Q: A glutamate sits on a target helix, with a strand running alongside. What protein offers this site, and what binds there at the start?

A: The target is hypoxanthine-guanine phosphoribosyltransferase from Staphylococcus aureus, and the binder is a nanobody. Every structure and binding change here is computed, with no measurement to confirm it.

Q: Take these sequences, each numbered sequentially rather than by an antibody scheme.

Target: MHNDLKEVLLTEEDIQNICKELGAQLTKDYQGKPLVCVGILKGSAMFMSDLIKRIDTHLSIDFMDVSSYHGGTESTGEVQIIKDLGSSIENKDVLIIEDILETGTTLKSITELLQSRKVNSLEIVTLLDKPNRRKADIEAKYVGKKIPDEFVVGYGLDYRELYRNLPYIGTLKPEVYSN

Starting nanobody: QVQLQESGGGLVQAGGSLRLSCAASGNTDGIFMMGWYRQAPGKERELVASIYGGILLAYADSVKGRFTISRDNAKNTVYLQMNSLKPEDTAVYYCAAKQRLKKLGPYLPETTDDYWGQGTQVTVSS

Predicted complex (target, then binder):
């Protein structure tokens, strides 16, 4: 598992410091508001778990599960909602928690869906941002770290459902993912 | 104004297939959702399948694996391929679209309009 990595990009300590900084900012910005934190499974699970513990104000949590279209083709980039939110977000201040923002096409469609539910506000926090990969008109208001166009795994980020359990984020050797 | 034209409904035996289509016309700028709802007699209208932003698909649990929503961007058309039809699928099927309106002013929230087709009957005989 560790031998498949080219280098460590963010150590476990780096990630925890990012969560601490973002948590403090989110505490200030959402004080007294009906905050709902929405995790996009599966990749955001570890980041969300650590981040919400740093947001020192009342909040609730919910999740969406979206994954590649069952039996689908990769040609369209279509994704299917496997699990939608469990509760209404009408008149809530919604914060989407994402592990990485790259093209933004899926996340843009999720924001359109959630905005149609009469939310009070909708914002995005992402641990990693690859702005050079952007295709959709979308940006995160809160960004942990902007990174170059490298293929990354760990801390919930996967390649074919593997490497999510690494306690850090690293770049994957090209020979591992080009196959 | 958006107009939705449905086609493809009819009578089919259980286990059969139908393909519904819905073409959007008029001022289609800002359509961000198209989908299919159905209403059986005495029941509430329910979502069958939807597509947001052209890529985010959702299906009702009762049709997952049997029905497929797809779209043709060049024609503003969505399709519902219905396979392995059951008598419980008997309903009027409505095409739906959501359109984001332009802002009415700098401090007004964005609004959306919902559009519905006239409905097409699907009847599945046992």
């Amino acid at each position: 598992m560790h031998n498949d990595l080219k280098e460590v990009l963010l150590t476990e300590e780096d990630i925890q410091n990012i969560c601490k900084e973002l948590g403090a900012q989110l505490t200030k910005d959402y004080q007294g508001k009906p905050l709902v934190c929405v995790g996009i499974l599966k990749g955001s699970a570890m980041f969300m778990s650590d981040l919400i513990k740093r947001i020192d104000t009342h909040l609730s949590i919910d999740f969406m599960d979206v994954s590649s279209y069952h039996g689908g083709t990769e040609s369209t980039g279509e994704v299917q909602i496997i699990k939608d939110l469990g509760s209404s977000i009408e008149n809530k201040d919604v914060l989407i928690i994402e592990d990485i923002l790259e093209t933004g096409t899926t996340l843009k469609s999720i924001t359109e869906l959630l905005q149609s539910r009469k939310v009070n506000s909708l914002e995005i926090v992402t641990l990693l941002d690859k702005p050079n990969r952007r295709k959709a008109d979308i940006e995160a208001k809160y960004v942990g770290k902007k990174i170059p166009d490298e293929f990354v795994v760990g801390y919930g980020l996967d390649y074919r459902e593997l490497y999510r359990n690494l306690p850090y984020i690293g770049t994957l050797k090209p020979e591992v993912y080009s196959n | 104004q958006v107009q939705l034209q449905e086609s493809g409904g009819g009578l089919v035996q259980a286990g059969g297939s139908l393909r519904l289509s819905c073409a959007a016309s008029g001022n289609t700028d800002g359509i961000f959702m198209m989908g299919w709802y159905r209403q059986a007699p005495g029941k509430e209208r329910e979502l069958v399948a939807s597509i947001y932003g052209g890529i985010l698909l959702a299906y009702a649990d009762s049709v997952k694996g049997r029905f497929t929503i797809s779209r043709d961007n060049a024609k503003n058309t969505v399709y519902l391929q219905m396979n392995s039809l059951k008598p419980e699928d008997t309903a009027v099927y409505y095409c739906a679209a959501k359109q984001r309106l332009k802002k009415l002013g700098p401090y007004l929230p964005e609004t959306t309009d919902d559009y519905w087709g006239q409905g097409t009957q699907v009847t599945v005989s046992s």

How do they meet?

A: Mostly through the binder's CDR2. Its Ile55 and Leu57 form backbone hydrogen bonds with the target strand at Val79 and Ile81. Its Tyr52, along with Phe32 of CDR1, rests against that glutamate, target Glu112. Each design is compared with the baseline, the best so far.

Q: What does phenylalanine in place of the binder's Leu56 do?

A: It is predicted to bind far worse. This CDR2 leucine nestles among target Ile81, Ser109, Ile110 and Leu113, between strand and helix. The variant has no reliable placement, but a rigid ring may fit that mostly hydrophobic space poorly.

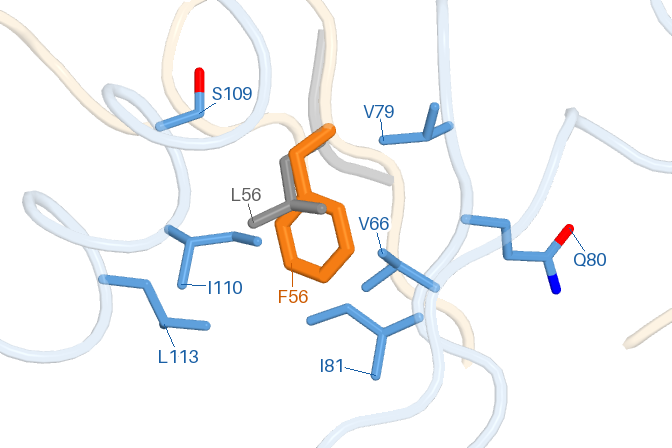
Phenylalanine in place of Leu56, overlaid on the earlier pose near Ile81, Ile110 and Leu113, with the old side chain gray, the new one orange and target residues blue. Dashes in these pictures mark polar contacts in a single prediction; the description keeps to bonds found in a majority of the models.

Q: And tyrosine in place of Gly53, leucine in place of Ile55 and aspartate in place of Tyr59, all in CDR2?

A: Together they are predicted to destabilize the complex greatly. In the baseline, Gly53 grazes target Ser109 and Glu112, Ile55 touches Thr105 and Thr106, and Tyr59 lies against Gln80. With the new pose uncertain, no single edit can be blamed.

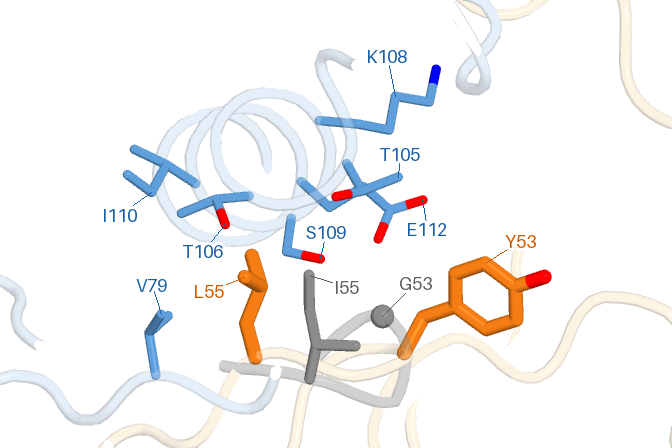
Tyrosine in place of Gly53 and leucine in place of Ile55, overlaid on the earlier pose near target Val79, Thr105 and Glu112.

Q: Leucine in place of Phe32?

A: This design is predicted to bind worse, and its placement is doubtful. Leucine may lack the flat face with which the ring covers the carbon stem of target Glu112.

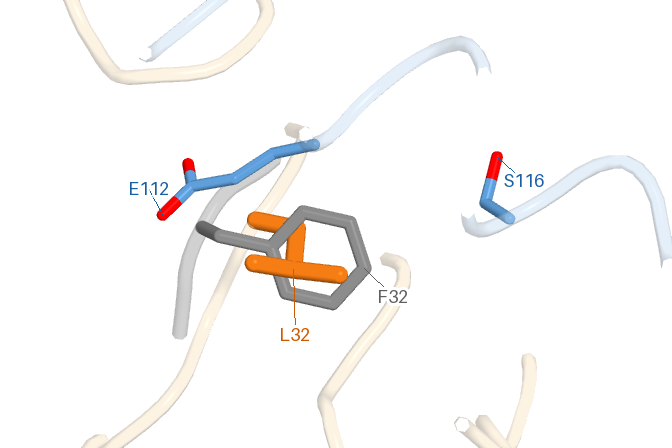
Leucine in place of Phe32, with target Glu112 and Ser116.

Q: In CDR3, what about isoleucine in place of Arg100 and serine in place of Pro109?

A: The pair is predicted to stabilize the complex and becomes the baseline. Arg100 only brushes target Glu112, and isoleucine instead brushes Gln115. Proline has no steady contact, whereas serine hydrogen-bonds to Gln115. The binder's Gly53 also gains a backbone hydrogen bond to Glu112, though its Lys103 nears the similarly charged target Lys108. The new bonds plausibly help, but neither edit is tested alone.

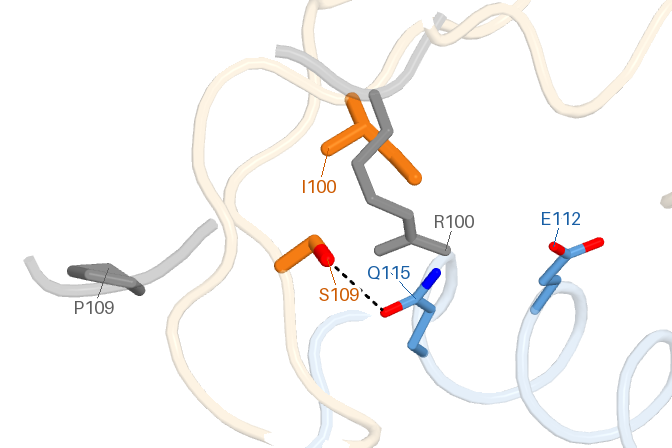
Isoleucine in place of Arg100 and serine in place of Pro109, with target Glu112 and Gln115.

Q: Leucine in place of Gly53, with isoleucine in place of Leu56?

A: Predicted binding is much worse, with no dependable pose. A side chain at 53 could crowd the backbone bond to target Glu112, while isoleucine branches closer to the backbone than leucine and could fit poorly beside target Ile81.

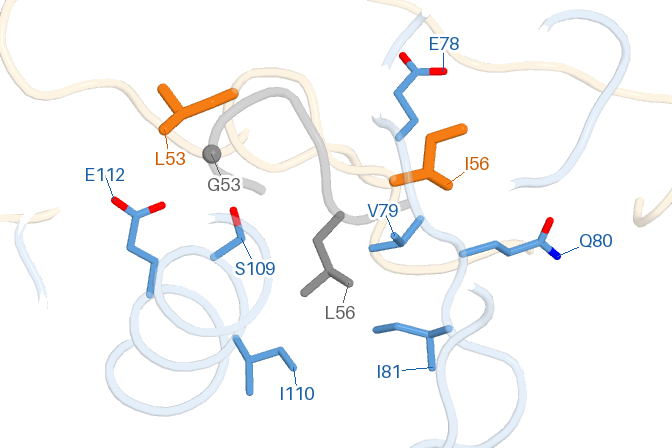
Leucine in place of Gly53 and isoleucine in place of Leu56, overlaid on the earlier pose near target Ile81, Ser109 and Glu112.

Q: Tryptophan in place of Phe32?

A: It is predicted to destabilize the complex severely. The larger ring keeps phenylalanine's contacts with target Glu112 and Ser116 and adds Leu113, while the binder's Leu56 reaches Val79. However, the binder's Tyr52 loses its contact with Glu112 and its hydrogen bond to Ser116, and Gly53 loses its bond to Glu112. Tryptophan seems to gain ground at its neighbours' expense.

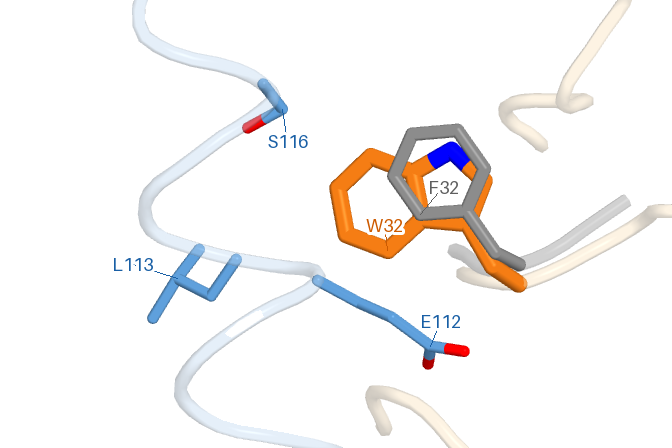
Tryptophan in place of Phe32, with target Glu112, Leu113 and Ser116.

Q: Glycine in place of Leu56, plus isoleucine in place of Leu108?

A: This one is predicted to bind far worse and cannot be placed with confidence. Leu108, in CDR3, only skims target Gln115 and Leu122. Emptying the hydrophobic space that Leu56 fills is the likelier cause, though the edits are not separated.

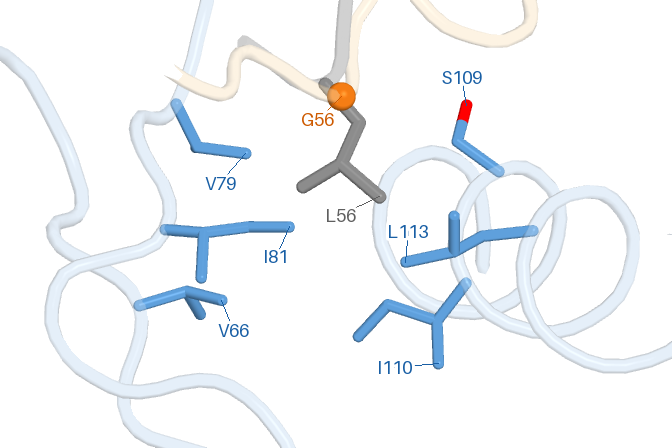
Glycine in place of Leu56, overlaid on the earlier pose near target Ile81, Ile110 and Leu113.

Q: Lysine in place of Ile51, serine in place of Tyr52 and leucine in place of Gly53?

A: A large destabilization is predicted, and the pose is unresolved. Ile51 has no steady target contact, but Tyr52 lies against target Glu112 and Leu113 and bonds to Ser116. Serine probably cannot span that stretch, and the other two edits may distort CDR2.

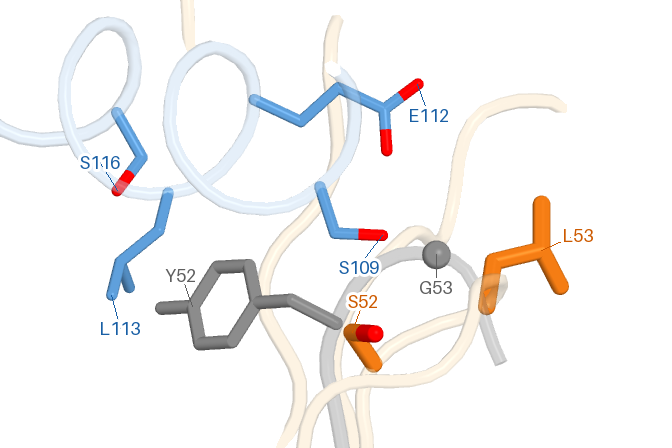
Serine in place of Tyr52 and leucine in place of Gly53, with target Glu112, Leu113 and Ser116.

Q: Tyrosine in place of Phe32, leucine in place of Ala58 and glutamate in place of the binder's Thr111?

A: The design is predicted to bind better, so all three carry forward. Tyrosine keeps a ring against target Glu112, although the Ser116 contact goes. In CDR2, leucine presses against target Ile81, which alanine hardly reaches. Position 111, in CDR3, has no steady contact either way. Fuller hydrophobic contact at 58 is a plausible reason, but it is not isolated.

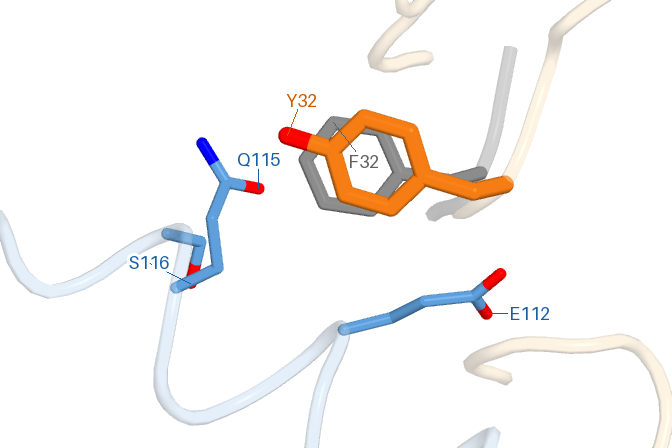
Tyrosine in place of Phe32, with target Glu112, Gln115 and Ser116.

Q: Valine in place of Leu56?

A: The prediction is far worse binding, without a trustworthy pose. Valine is hydrophobic but shorter, and may fall short of target Ile110 and Leu113. Since phenylalanine also fares badly, shape appears to matter as well as hydrophobicity.

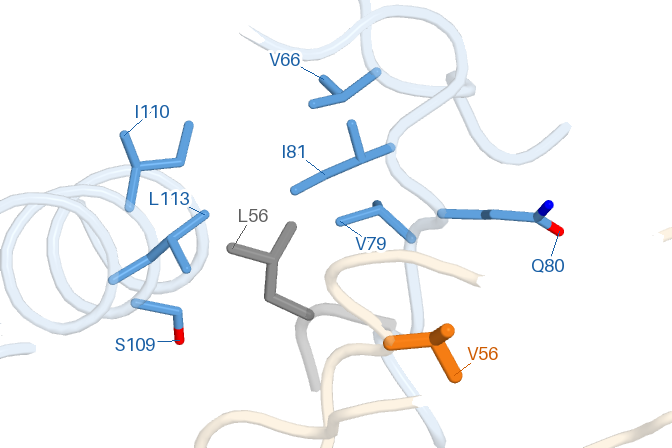
Valine in place of Leu56, overlaid on the earlier pose near target Ile81, Ile110 and Leu113.

Q: Histidine in place of Tyr52, glutamate in place of Pro106 and leucine in place of Tyr107?

A: These are predicted to destabilize the complex greatly, leaving its arrangement uncertain. Pro106 only grazes target Lys108. Tyr107, however, gives CDR3 its own foothold, touching target Thr111, Leu122, Ile124 and Ile138 and bonding to the backbone of Glu139. Leucine has no hydroxyl for that bond, but the loss could equally come from replacing Tyr52.

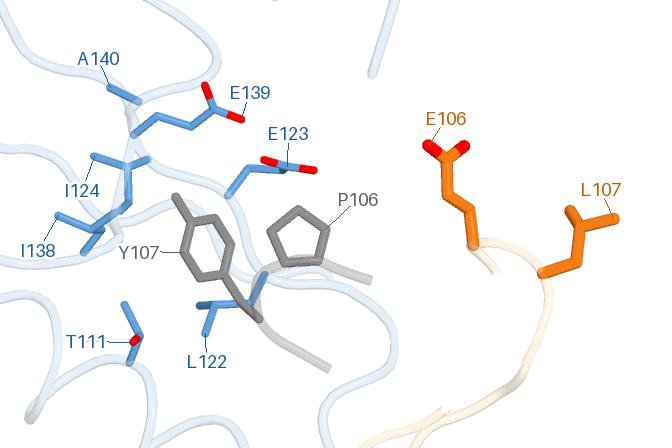
Glutamate in place of Pro106 and leucine in place of Tyr107, overlaid on the earlier pose near target Leu122, Ile138 and Glu139.

Q: Lysine in place of Tyr32, isoleucine in place of Leu56 and tyrosine in place of Leu58?

A: The trio is predicted to bind much worse, with no settled placement. Lysine could in principle pair with target Glu112, but it gives up the ring there, and both replaced leucines touch target Ile81. Any of these edits might be responsible.

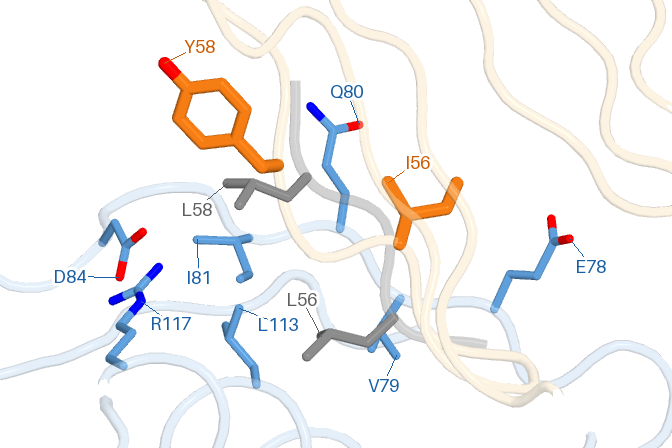
Isoleucine in place of Leu56 and tyrosine in place of Leu58, overlaid on the earlier pose near target Ile81, Asp84 and Leu113.

Q: Methionine in place of Tyr52, by itself?

A: That alone is predicted to destabilize the complex severely, and the pose is unreliable. Tyrosine bonds to target Ser109 through its backbone, covers Glu112 and Leu113, and bonds to Ser116. Flexible methionine has neither ring nor hydroxyl, which may explain the loss.

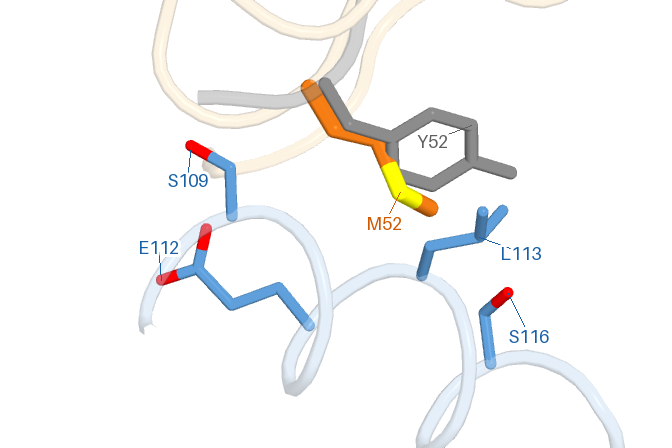
Methionine in place of Tyr52, with target Ser109, Glu112, Leu113 and Ser116.

Q: And leucine in place of Tyr52?

A: It too is predicted to bind far worse, with a doubtful pose. Hydrophobic bulk beside target Leu113 seems insufficient, although these edits cannot show whether the ring or the hydroxyl matters more.

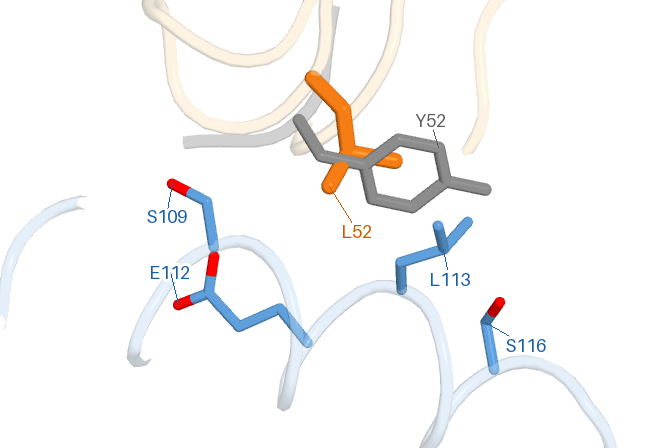
Leucine in place of Tyr52, with target Ser109, Glu112, Leu113 and Ser116.

Q: Proline in place of Gly54, phenylalanine in place of Leu58 and glutamine in place of Leu108?

A: The model predicts a large destabilization and gives no clear placement. Gly54 just brushes target Glu78, and Leu108 skims Gln115 and Val119 through Ser121. Proline could strain the CDR2 turn, or phenylalanine could crowd target Ile81, but neither is tested separately.

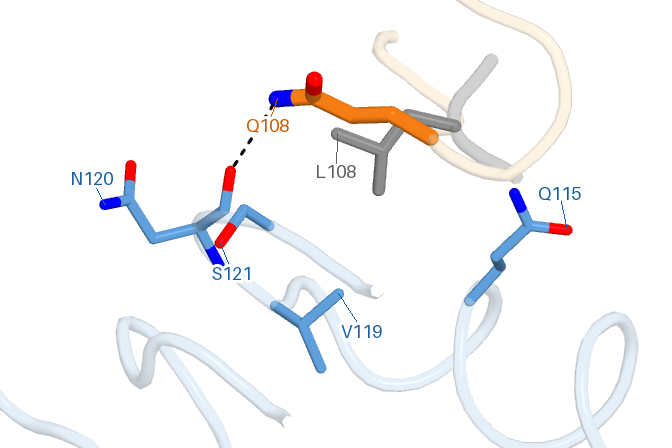
Glutamine in place of Leu108, with target Gln115, Val119, Asn120 and Ser121.

Q: Serine in place of the binder's Thr112?

A: It is predicted to stabilize the complex and becomes the baseline. Neither residue at this CDR3 position touches the target steadily, so the contacts do not explain the gain.

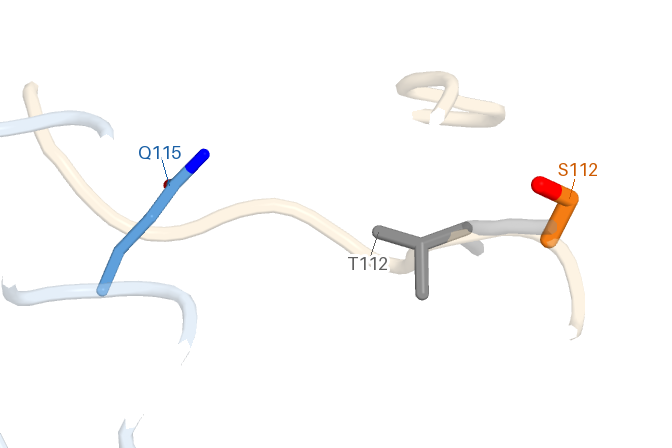
Serine in place of the binder's Thr112, with target Gln115.

Q: Which design is best overall?

A: That one, which has a confidently modelled interface and is predicted to bind far better than the start. It carries Tyr32, Leu58, Ile100, Ser109, Glu111 and Ser112.

Final nanobody: QVQLQESGGGLVQAGGSLRLSCAASGNTDGIYMMGWYRQAPGKERELVASIYGGILLLYADSVKGRFTISRDNAKNTVYLQMNSLKPEDTAVYYCAAKQILKKLGPYLSEESDDYWGQGTQVTVSS

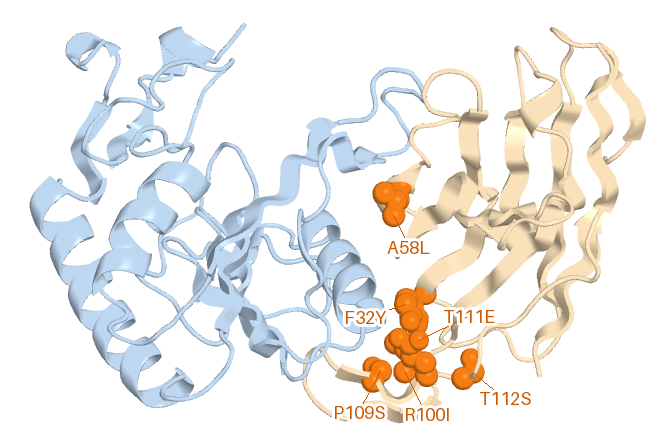
The whole final complex, with the target pale blue, the binder pale orange and side chains that differ from the start as orange spheres.

Q: What does this target want from a binder?

A: The predictions favor a CDR2 whose backbone pairs with target Val79 and Ile81 through positions 55 and 57, with leucine at 56 between strand and helix and tyrosine at 52 against Glu112 and Leu113. Position 32 suits a six-membered aromatic ring, rather than leucine or tryptophan.

With less certainty, since these positions change only in combination, they favor glycines at 53 and 54, leucine at 58 against target Ile81, tyrosine at 107 in the patch around target Leu122, and serine at 109 bonding to target Gln115. Above all, they argue against reshaping Leu56, trading Tyr52 for a plain hydrophobic chain, or adding bulk that displaces neighbouring contacts.